The target is chromosome segregation in meiosis protein 2 from Eremothecium gossypii.

Target sequence: MYIRVLEKLTDTALSAHLISIYRDYLPTQGTSLPKVVYIDCKNSFPIRTFHAHLATAPSALSVTSEQIMENVRVVVCLDLTELRKAIQTLSHSLAVERASSKETDPSSTSTTFVILCGLDAMYRATHLVDHLLAHQQLNDSLLRLRILAAEQESGALQTDILLPRAEFPRAASTLLYKEASNSTHPIKKPRSSWYGSGNMLGDYIIKFYTD

Starting minibinder: SDNDFGREPFPFNLDEFFLVDDAFNKGLDKIRKASKSKRKKAIKDVVDSFKDLSKKHGKIEIYYTLLKMMAHELKEEGYEKDDINYFYDAARKN

Predicted structure:
Amino acid sequence: MYIRVLEKLTDTALSAHLISIYRDYLPTQGTSLPKVVYIDCKNSFPIRTFHAHLATAPSALSVTSEQIMENVRVVVCLDLTELRKAIQTLSHSLAVERASSKETDPSSTSTTFVILCGLDAMYRATHLVDHLLAHQQLNDSLLRLRILAAEQESGALQTDILLPRAEFPRAASTLLYKEASNSTHPIKKPRSSWYGSGNMLGDYIIKFYTD
Amino acid sequence: SDNDFGREPFPFNLDEFFLVDDAFNKGLDKIRKASKSKRKKAIKDVVDSFKDLSKKHGKIEIYYTLLKMMAHELKEEGYEKDDINYFYDAARKN
């Protein structure tokens, strides 16, 4: 399973995460540089923080700052229709890349990392105008991401959906709940929004799109 | 291999996005600082600067991305419909 839902990172932590993708890259025979597609739904990509981190990155990286700068792509998506198109473009790009790779080096492999940030803000903005349309478009985009992930060879695609803390249940009591050891355990710290008409977006995606 | 049936499907590497981010923030600051009576002039100047940047780098995606980012942000900050319509009119004429 290659879709993860993560708590939104600080600018510094996000920049370090991006650099870690390239730190973990092993330039072995038949591997290509990782590609990162950052889908920015909130105009929040921390370009200046990222630049500063690259300037001070350890020399132990196997790739240059210039290579990282070239292989990280930012896509601005300001509504759910644009997000769907970006996912379609990603699907097409991955298919073309696979075909091209097989012609030049059939044994080559590459990994594409997709980072999606601000989906909650974008969904909420659409929801204010049309509740049903927002839900339909959100599900369409998430289903397309799930299908795209399922279509790829193992390790070819990883998708991280970053959401603010408010979009996750407060699961701090989950560990205590397991220690109490009943098959149906109440959450010790109830999530005030879990029981309403709208599920938290992080909980919703984890439940229906990460399995 | 060109990998594209025309244009790069994801148009901005991080060097290019740095230019976009810088122009966006400078433009937004200029509009925010303008008095209400000078706001339309600030908007026009910003739209022109986005077009000029796009021409300088030979990449129309710079213009279109900056326009949609700015339109979105002006709406989020609650600018009046008249100012937002003026932004769209200035963009269309450019």

However plausible they seem, all structures and binding effects here are computed, not measured.

What follows from the binder mutations P9H, L14I and M69L? Loop residue Pro9 touches target Ser93; Leu14 (helix 1) fills a hydrophobic pocket of target Phe45, Ile47, Phe50, Met69 and Val72; the binder's own Met69 (helix 3) meets target Asn43 and Val76.

Result: Predicted affinity rises, making this design the incumbent, the base for further mutations. Ile14 keeps the pocket, His9 has no steady partner and Leu69 retains only target Val76, which leaves the gain unexplained.

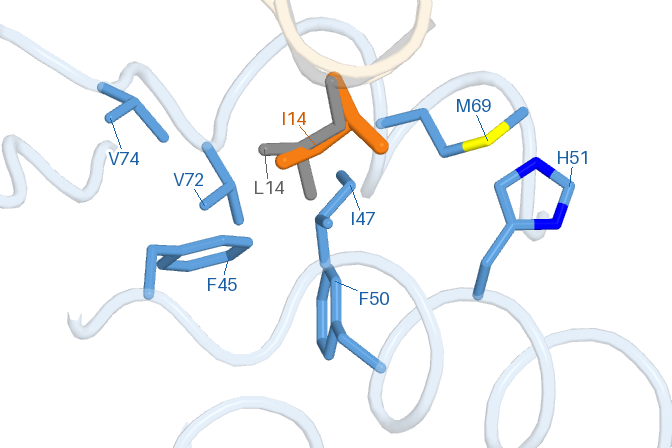
L14I is shown with the old side chain gray, the new one orange, and target residues including Phe45 and Phe50 blue. Here and below, any dashes link polar atoms that lie close in one sampled model; the text counts only contacts that most of the models share.

How do H9V, F12H, F18M and K68R fare? His9 is free, loop residue Phe12 pairs backbones with target Val74, Phe18 (helix 1) covers target Ile47 and His51, and Lys68 (helix 3) bonds to target Glu82 and the Val76 backbone.

Result: The design is probably inferior by the score; the incumbent stays. His12 bonds instead to the backbone of target Met69 and Val72, and the binder shifts, perhaps costing Ile14 too much pocket contact.

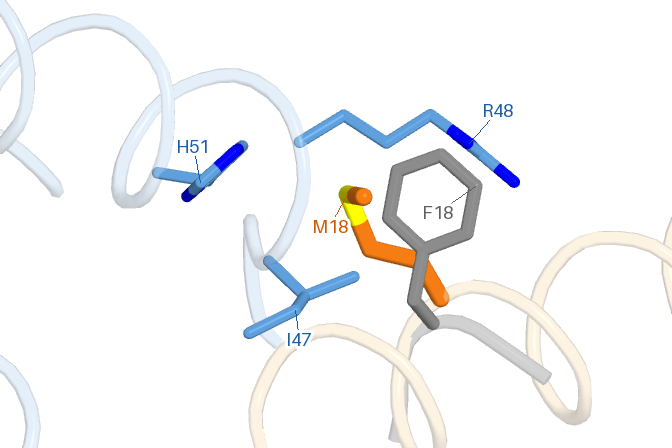
F18M appears beside target Ile47, Arg48 and His51, with the old binder overlaid on the new pose.

What about P11A, I14L, F18L and K68R? Loop residue Pro11 contacts target Arg73, Ile14 fills the pocket, Phe18 covers target Ile47, and Lys68 pairs with target Glu82.

Result: Predicted affinity is about level, so nothing is kept. Ala11 preserves the backbone hydrogen bond to target Arg73 and Arg68 the salt bridge, suggesting that they do equivalent jobs.

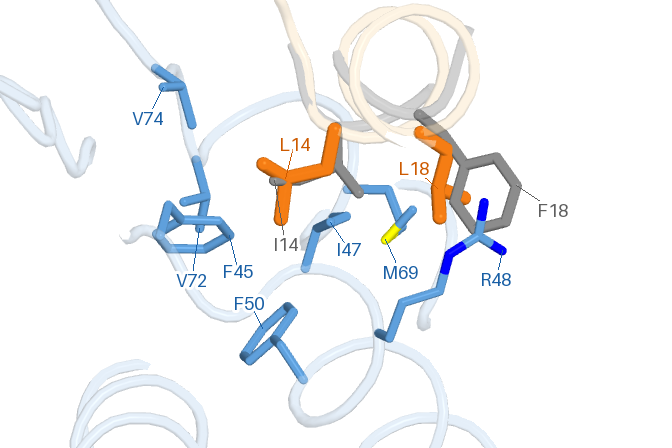
I14L and F18L are drawn with target Ile47, Arg48 and Phe50.

Suppose the mutations are R7K, I14L, F18M and K68R? Loop residue Arg7 has no steady partner; the others touch the pocket, target His51 and target Glu82, respectively.

Result: By the model, this design is probably less likely to bind, and it is dropped. Binder Asp22 loses its salt bridge to target Arg48, while binder Asp2 approaches target Asp79 and Glu82, where like charges may repel.

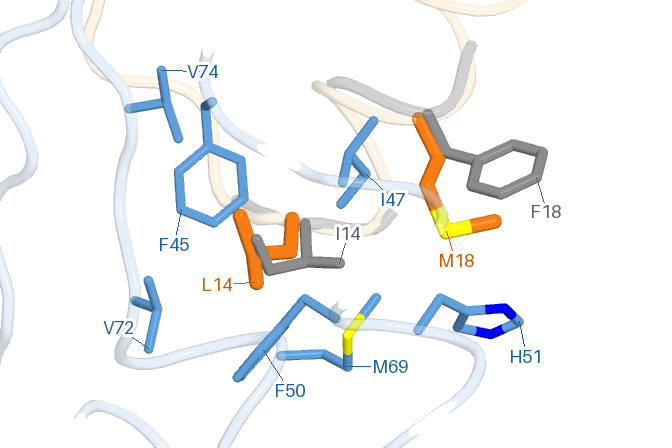
I14L and F18M sit among target Phe45, Ile47 and His51.

What do F10H, D21S, K68R and A90L do? Loop residue Phe10 rests on target Val75, Asp21 (helix 1) pairs with target Arg48, Lys68 with target Glu82, and Ala90 (helix 4) makes no steady contact.

Result: The score hardly distinguishes this design from the incumbent, which remains. His10 only grazes the target, and Ser21 hydrogen-bonds to target Asn43. A new salt bridge from binder Glu8 to target Lys85 may offset the one lost.

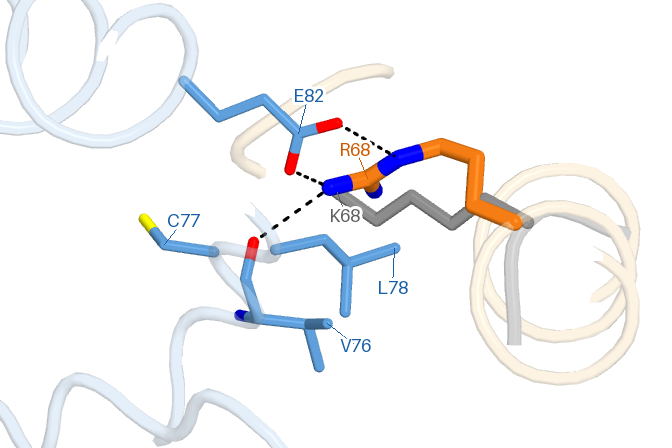
K68R is shown near target Val76, Leu78 and Glu82.

Where do I14L, S49Y and K68R lead? Ile14 occupies the pocket, Ser49 (helix 2) has no target partner, and Lys68 lies along target Val76, Leu78 and Glu82.

Result: Binding is about as likely, by the model, and the incumbent stands. Tyr49 stays off the interface, Leu14 matches the pocket contacts and Arg68 keeps both polar bonds, so the swaps seem conservative.

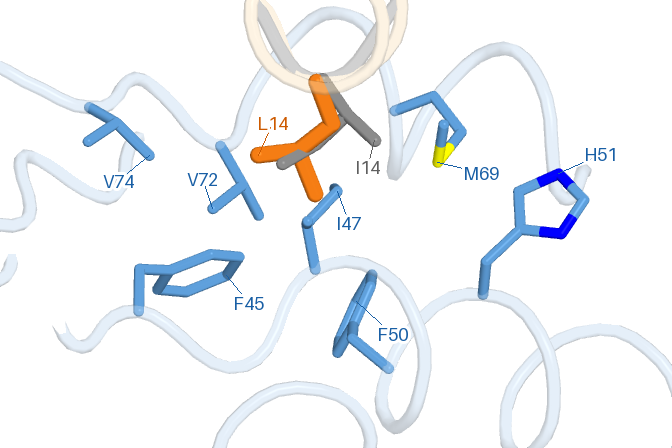
I14L is surrounded by target Phe45, Phe50 and Val72.

And N13T, I14L, F18W and K68R? Loop residue Asn13 hydrogen-bonds to target Glu70; the others meet the pocket, target Ile47 and target Glu82.

Result: Predicted affinity barely moves, and the mutations are discarded. Thr13 loses that bond, and binder Asp21 and Asp22 lose their salt bridges to target Arg48. Trp18 now lies against that arginine, possibly compensating.

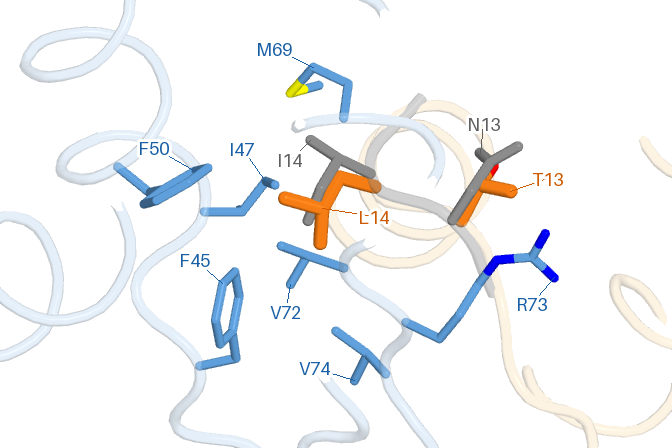
I14L and N13T appear with target Phe50, Val72 and Arg73.

How does the combination R7K, I14L, D21S and K68R compare? Arg7 is unengaged, Ile14 is in the pocket, and Asp21 and Lys68 pair with target Arg48 and Glu82.

Result: Predicted affinity probably falls, leaving the incumbent in place. Lys7 reaches target Glu70 but sits near the like charge of target Arg73. Neither Ser21 nor binder Asp22 pairs with target Arg48, which may add to the cost.

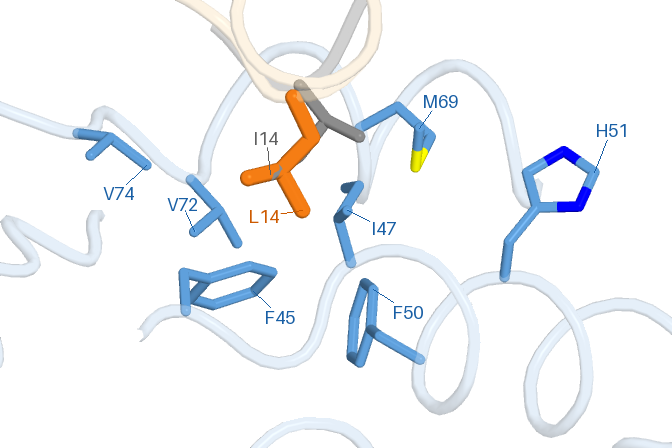
I14L is drawn against target Ile47, Phe50 and Met69.

What happens with P11L, N13Y, F18L and T65W? The old residues touch target Arg73, Glu70, Ile47 and Val76, respectively, Thr65 doing so from helix 3.

Result: The design is far inferior by the score and is rejected. The binder moves, breaking backbone-directed hydrogen bonds from Ile14 to target Met69 and from Lys68 to target Val76. Three enlarged side chains may prevent a close fit against the target's strands.

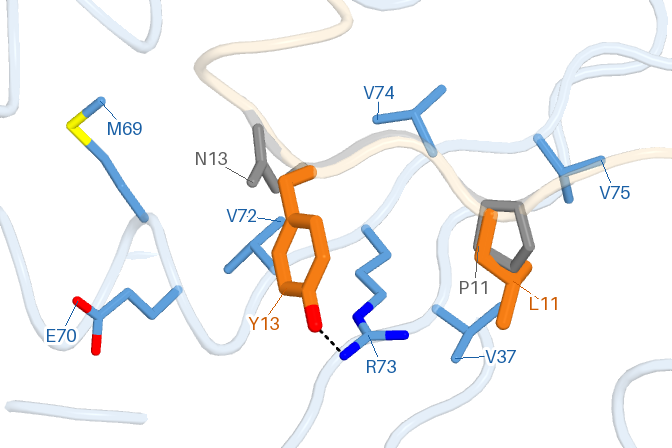
N13Y and P11L lie beside target Glu70, Arg73 and Val75.

What comes of N3Y, P11W, I14W and F24L? Asn3 (loop) and Phe24 (helix 1) only brush the target, Pro11 meets target Arg73, and Ile14 fills the pocket.

Result: Predicted affinity falls steeply; the incumbent holds. Trp14 leaves target Phe45 and Val72 for His51 and Leu54, and the displaced binder loses its backbone pairing with target Val74. Tryptophan may be too large for the pocket, though Trp11 could share the blame.

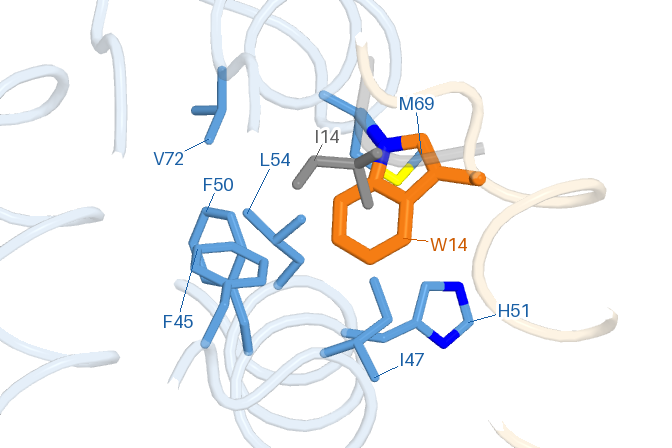
I14W is shown with target Phe50, His51 and Leu54.

What if the design carries F12K, I14V, D15K and K68N? Phe12 pairs with target Val74, Ile14 and its helix neighbour Asp15 touch target Met69, and Lys68 bonds to target Glu82.

Result: It is far less likely to bind, by the model, and is set aside. No reliable placement emerges, so the new contacts are unknown. An underfilled pocket and a missing salt bridge are possible causes.

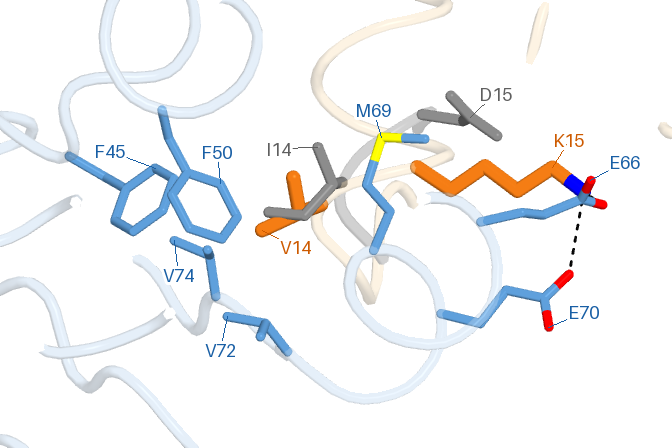
I14V and D15K are drawn with target Phe50, Glu66 and Met69.

What is the effect of F18M, N25D and L69M? Phe18 covers target Ile47 and His51, Asn25 (helix 1) has no steady partner, and Leu69 touches target Val76.

Result: This design is inferior by the score and is not kept. Both methionines retain the old contacts, Met18 adds target Arg48, and Asp25 stays unengaged, so the contacts offer no clear cause.

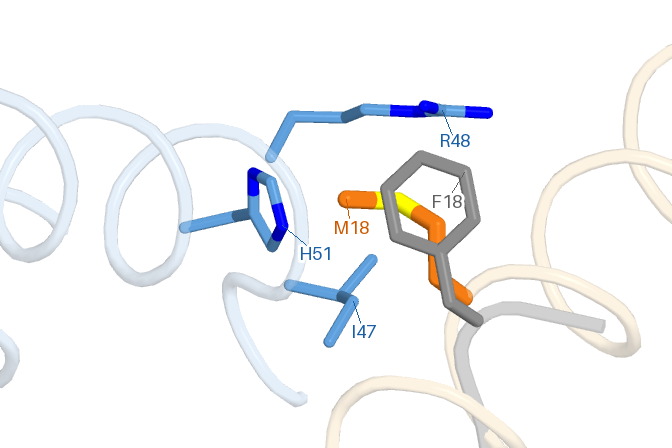
F18M faces target Ile47, Arg48 and His51.

How about P11M, F18L and D21V? Pro11 bonds through its backbone to target Arg73, Phe18 covers target Ile47, and Asp21 pairs with target Arg48.

Result: A large fall in predicted affinity leaves the incumbent unchanged. Met11 spreads onto target Val37 and Val75 but loses the hydrogen bond, and Val21 cannot form a salt bridge. Binder Lys68 and Leu69 also leave target Val76; the extra hydrophobic contact apparently cannot repay these losses.

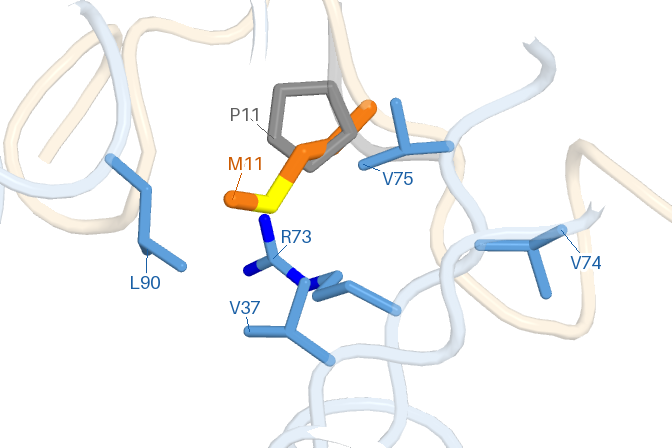
P11M appears near target Val37, Arg73 and Val75.

What do P11E, N13W, I14M and F17M bring? Pro11 and Asn13 touch target Arg73, Ile14 holds the pocket, and Phe17 (helix 1) spans target Phe45, Ile47, Val74 and Val76.

Result: By the model, binding is less likely, so the incumbent continues. Glu11 gains a salt bridge to target Arg73, but Met14 loses the backbone bond to target Met69, and Met17 reaches only target Ile47 and Val74. Flexible methionine may cover this patch less well than a ring.

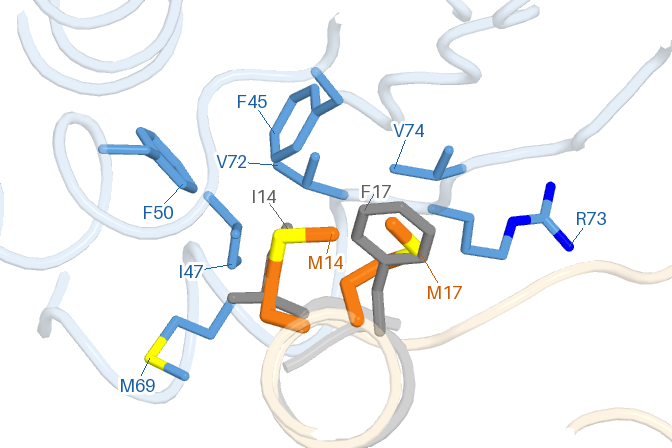
I14M and F17M sit beside target Phe45, Ile47 and Val74.

How do H9V, I14L, F18M and K68R compare? His9 lacks a steady partner, Ile14 fills the pocket, Phe18 covers target Ile47 and His51, and Lys68 pairs with target Glu82.

Result: The design is superior by the score and becomes the incumbent. Val9 nestles among target Val75, Glu82, Lys85 and Ala86, and Leu14 adds a backbone bond to target Val72. Related designs with only one of these two probably lost ground, so they may work together, although those carried other mutations too.

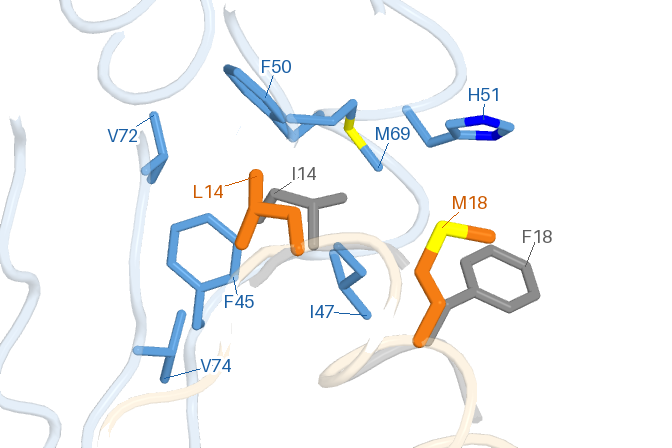
I14L and F18M are shown with target Phe50, His51 and Val72.

What follows from M18L, D21S, K41E and L69I? Met18 and Asp21 touch target Ile47, Lys41 (helix 2) is off the interface, and Leu69 meets target Val76 and Leu78.

Result: Predicted affinity is essentially unchanged, and so is the incumbent. Leu18 adds target Arg48 and Ile69 keeps target Val76, while Ser21 makes only faint contact. Similar hydrophobic side chains appear exchangeable here.

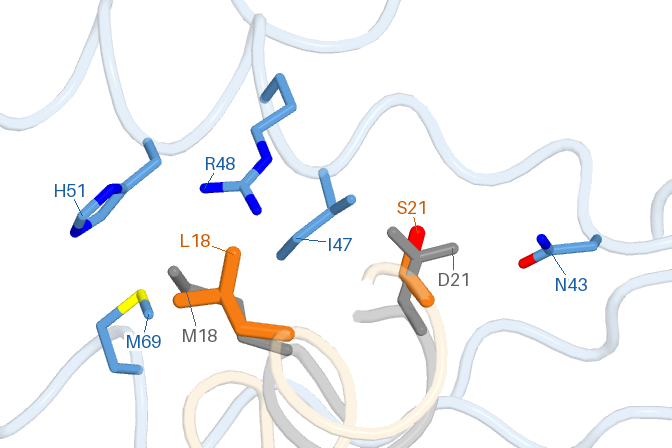
M18L and D21S lie near target Asn43, Ile47 and Arg48.

And N3D, F12H, L69M and A90S? Asn3 and Ala90 have no steady partners, Phe12 pairs backbones with target Val74, and Leu69 touches target Val76 and Leu78.

Result: Predicted affinity rises slightly, and all four mutations are carried forward. His12 keeps the backbone pairing and binder Met69 retains only target Val76; no new contact accounts for the small gain.

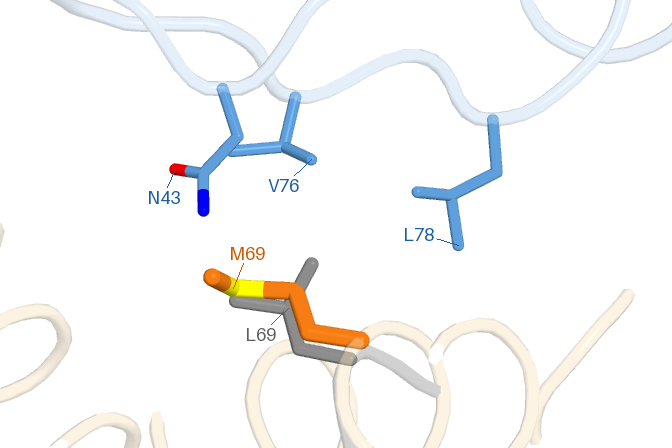
L69M is drawn with target Asn43, Val76 and Leu78.

What happens with D21S, L67A and M69I? Asp21 pairs with target Arg48, Leu67 (helix 3) has no steady target contact, and binder Met69 rests on target Val76.

Result: The design is far less likely to bind, by the model, and is dropped. Ser21 bonds to target Asn43, Ile69 reaches target Lys42, and the shifted binder loses some Val9 contacts. Since Ser21 and Ile69 were tolerated earlier, L67A is the suspect, perhaps loosening the binder's own core.

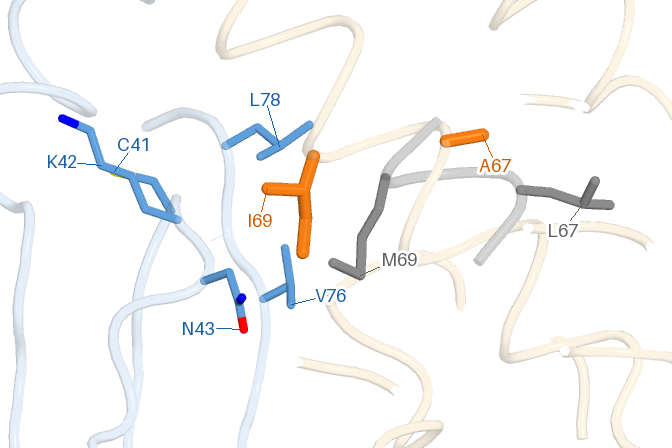
M69I and L67A appear with target Lys42, Asn43 and Val76.

The best design overall carries N3D, P9V, F12H, F18M, K68R and A90S relative to the start, and its predicted affinity is far higher.

Final sequence: SDDDFGREVFPHNLDEFMLVDDAFNKGLDKIRKASKSKRKKAIKDVVDSFKDLSKKHGKIEIYYTLLRMMAHELKEEGYEKDDINYFYDSARKN

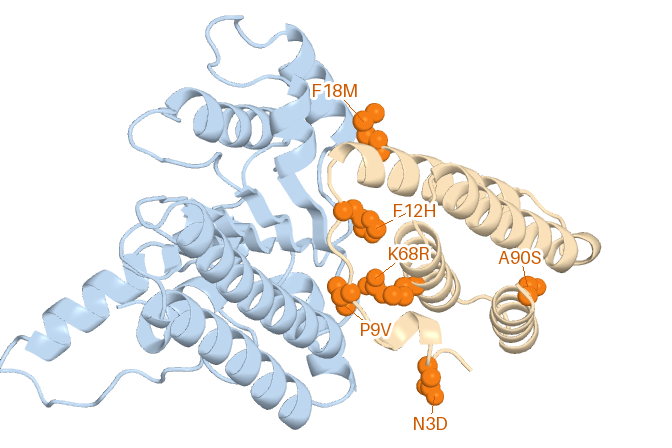
The final complex shows the target pale blue, the binder pale orange, and side chains that differ from the start as orange spheres.

The predictions favor a binder with leucine or isoleucine at position 14 in the target's hydrophobic pocket, aromatic Phe17 alongside, and a hydrophobic residue at 18 over target Ile47 and His51. In the loop, they favor valine at 9, a compact residue at 11, backbone pairing from 12 to target Val74, and Asn13 bonded to target Glu70. Around these, acidic residues at 21 and 22 complement target Arg48, a basic residue at 68 complements target Glu82, and a hydrophobic one at 69 covers target Val76.

Because the mutations came in groups, the warnings are inferences: avoid long or bulky side chains at 11, tryptophan at 14 or 65, removing the charge at 68, and shrinking Leu67.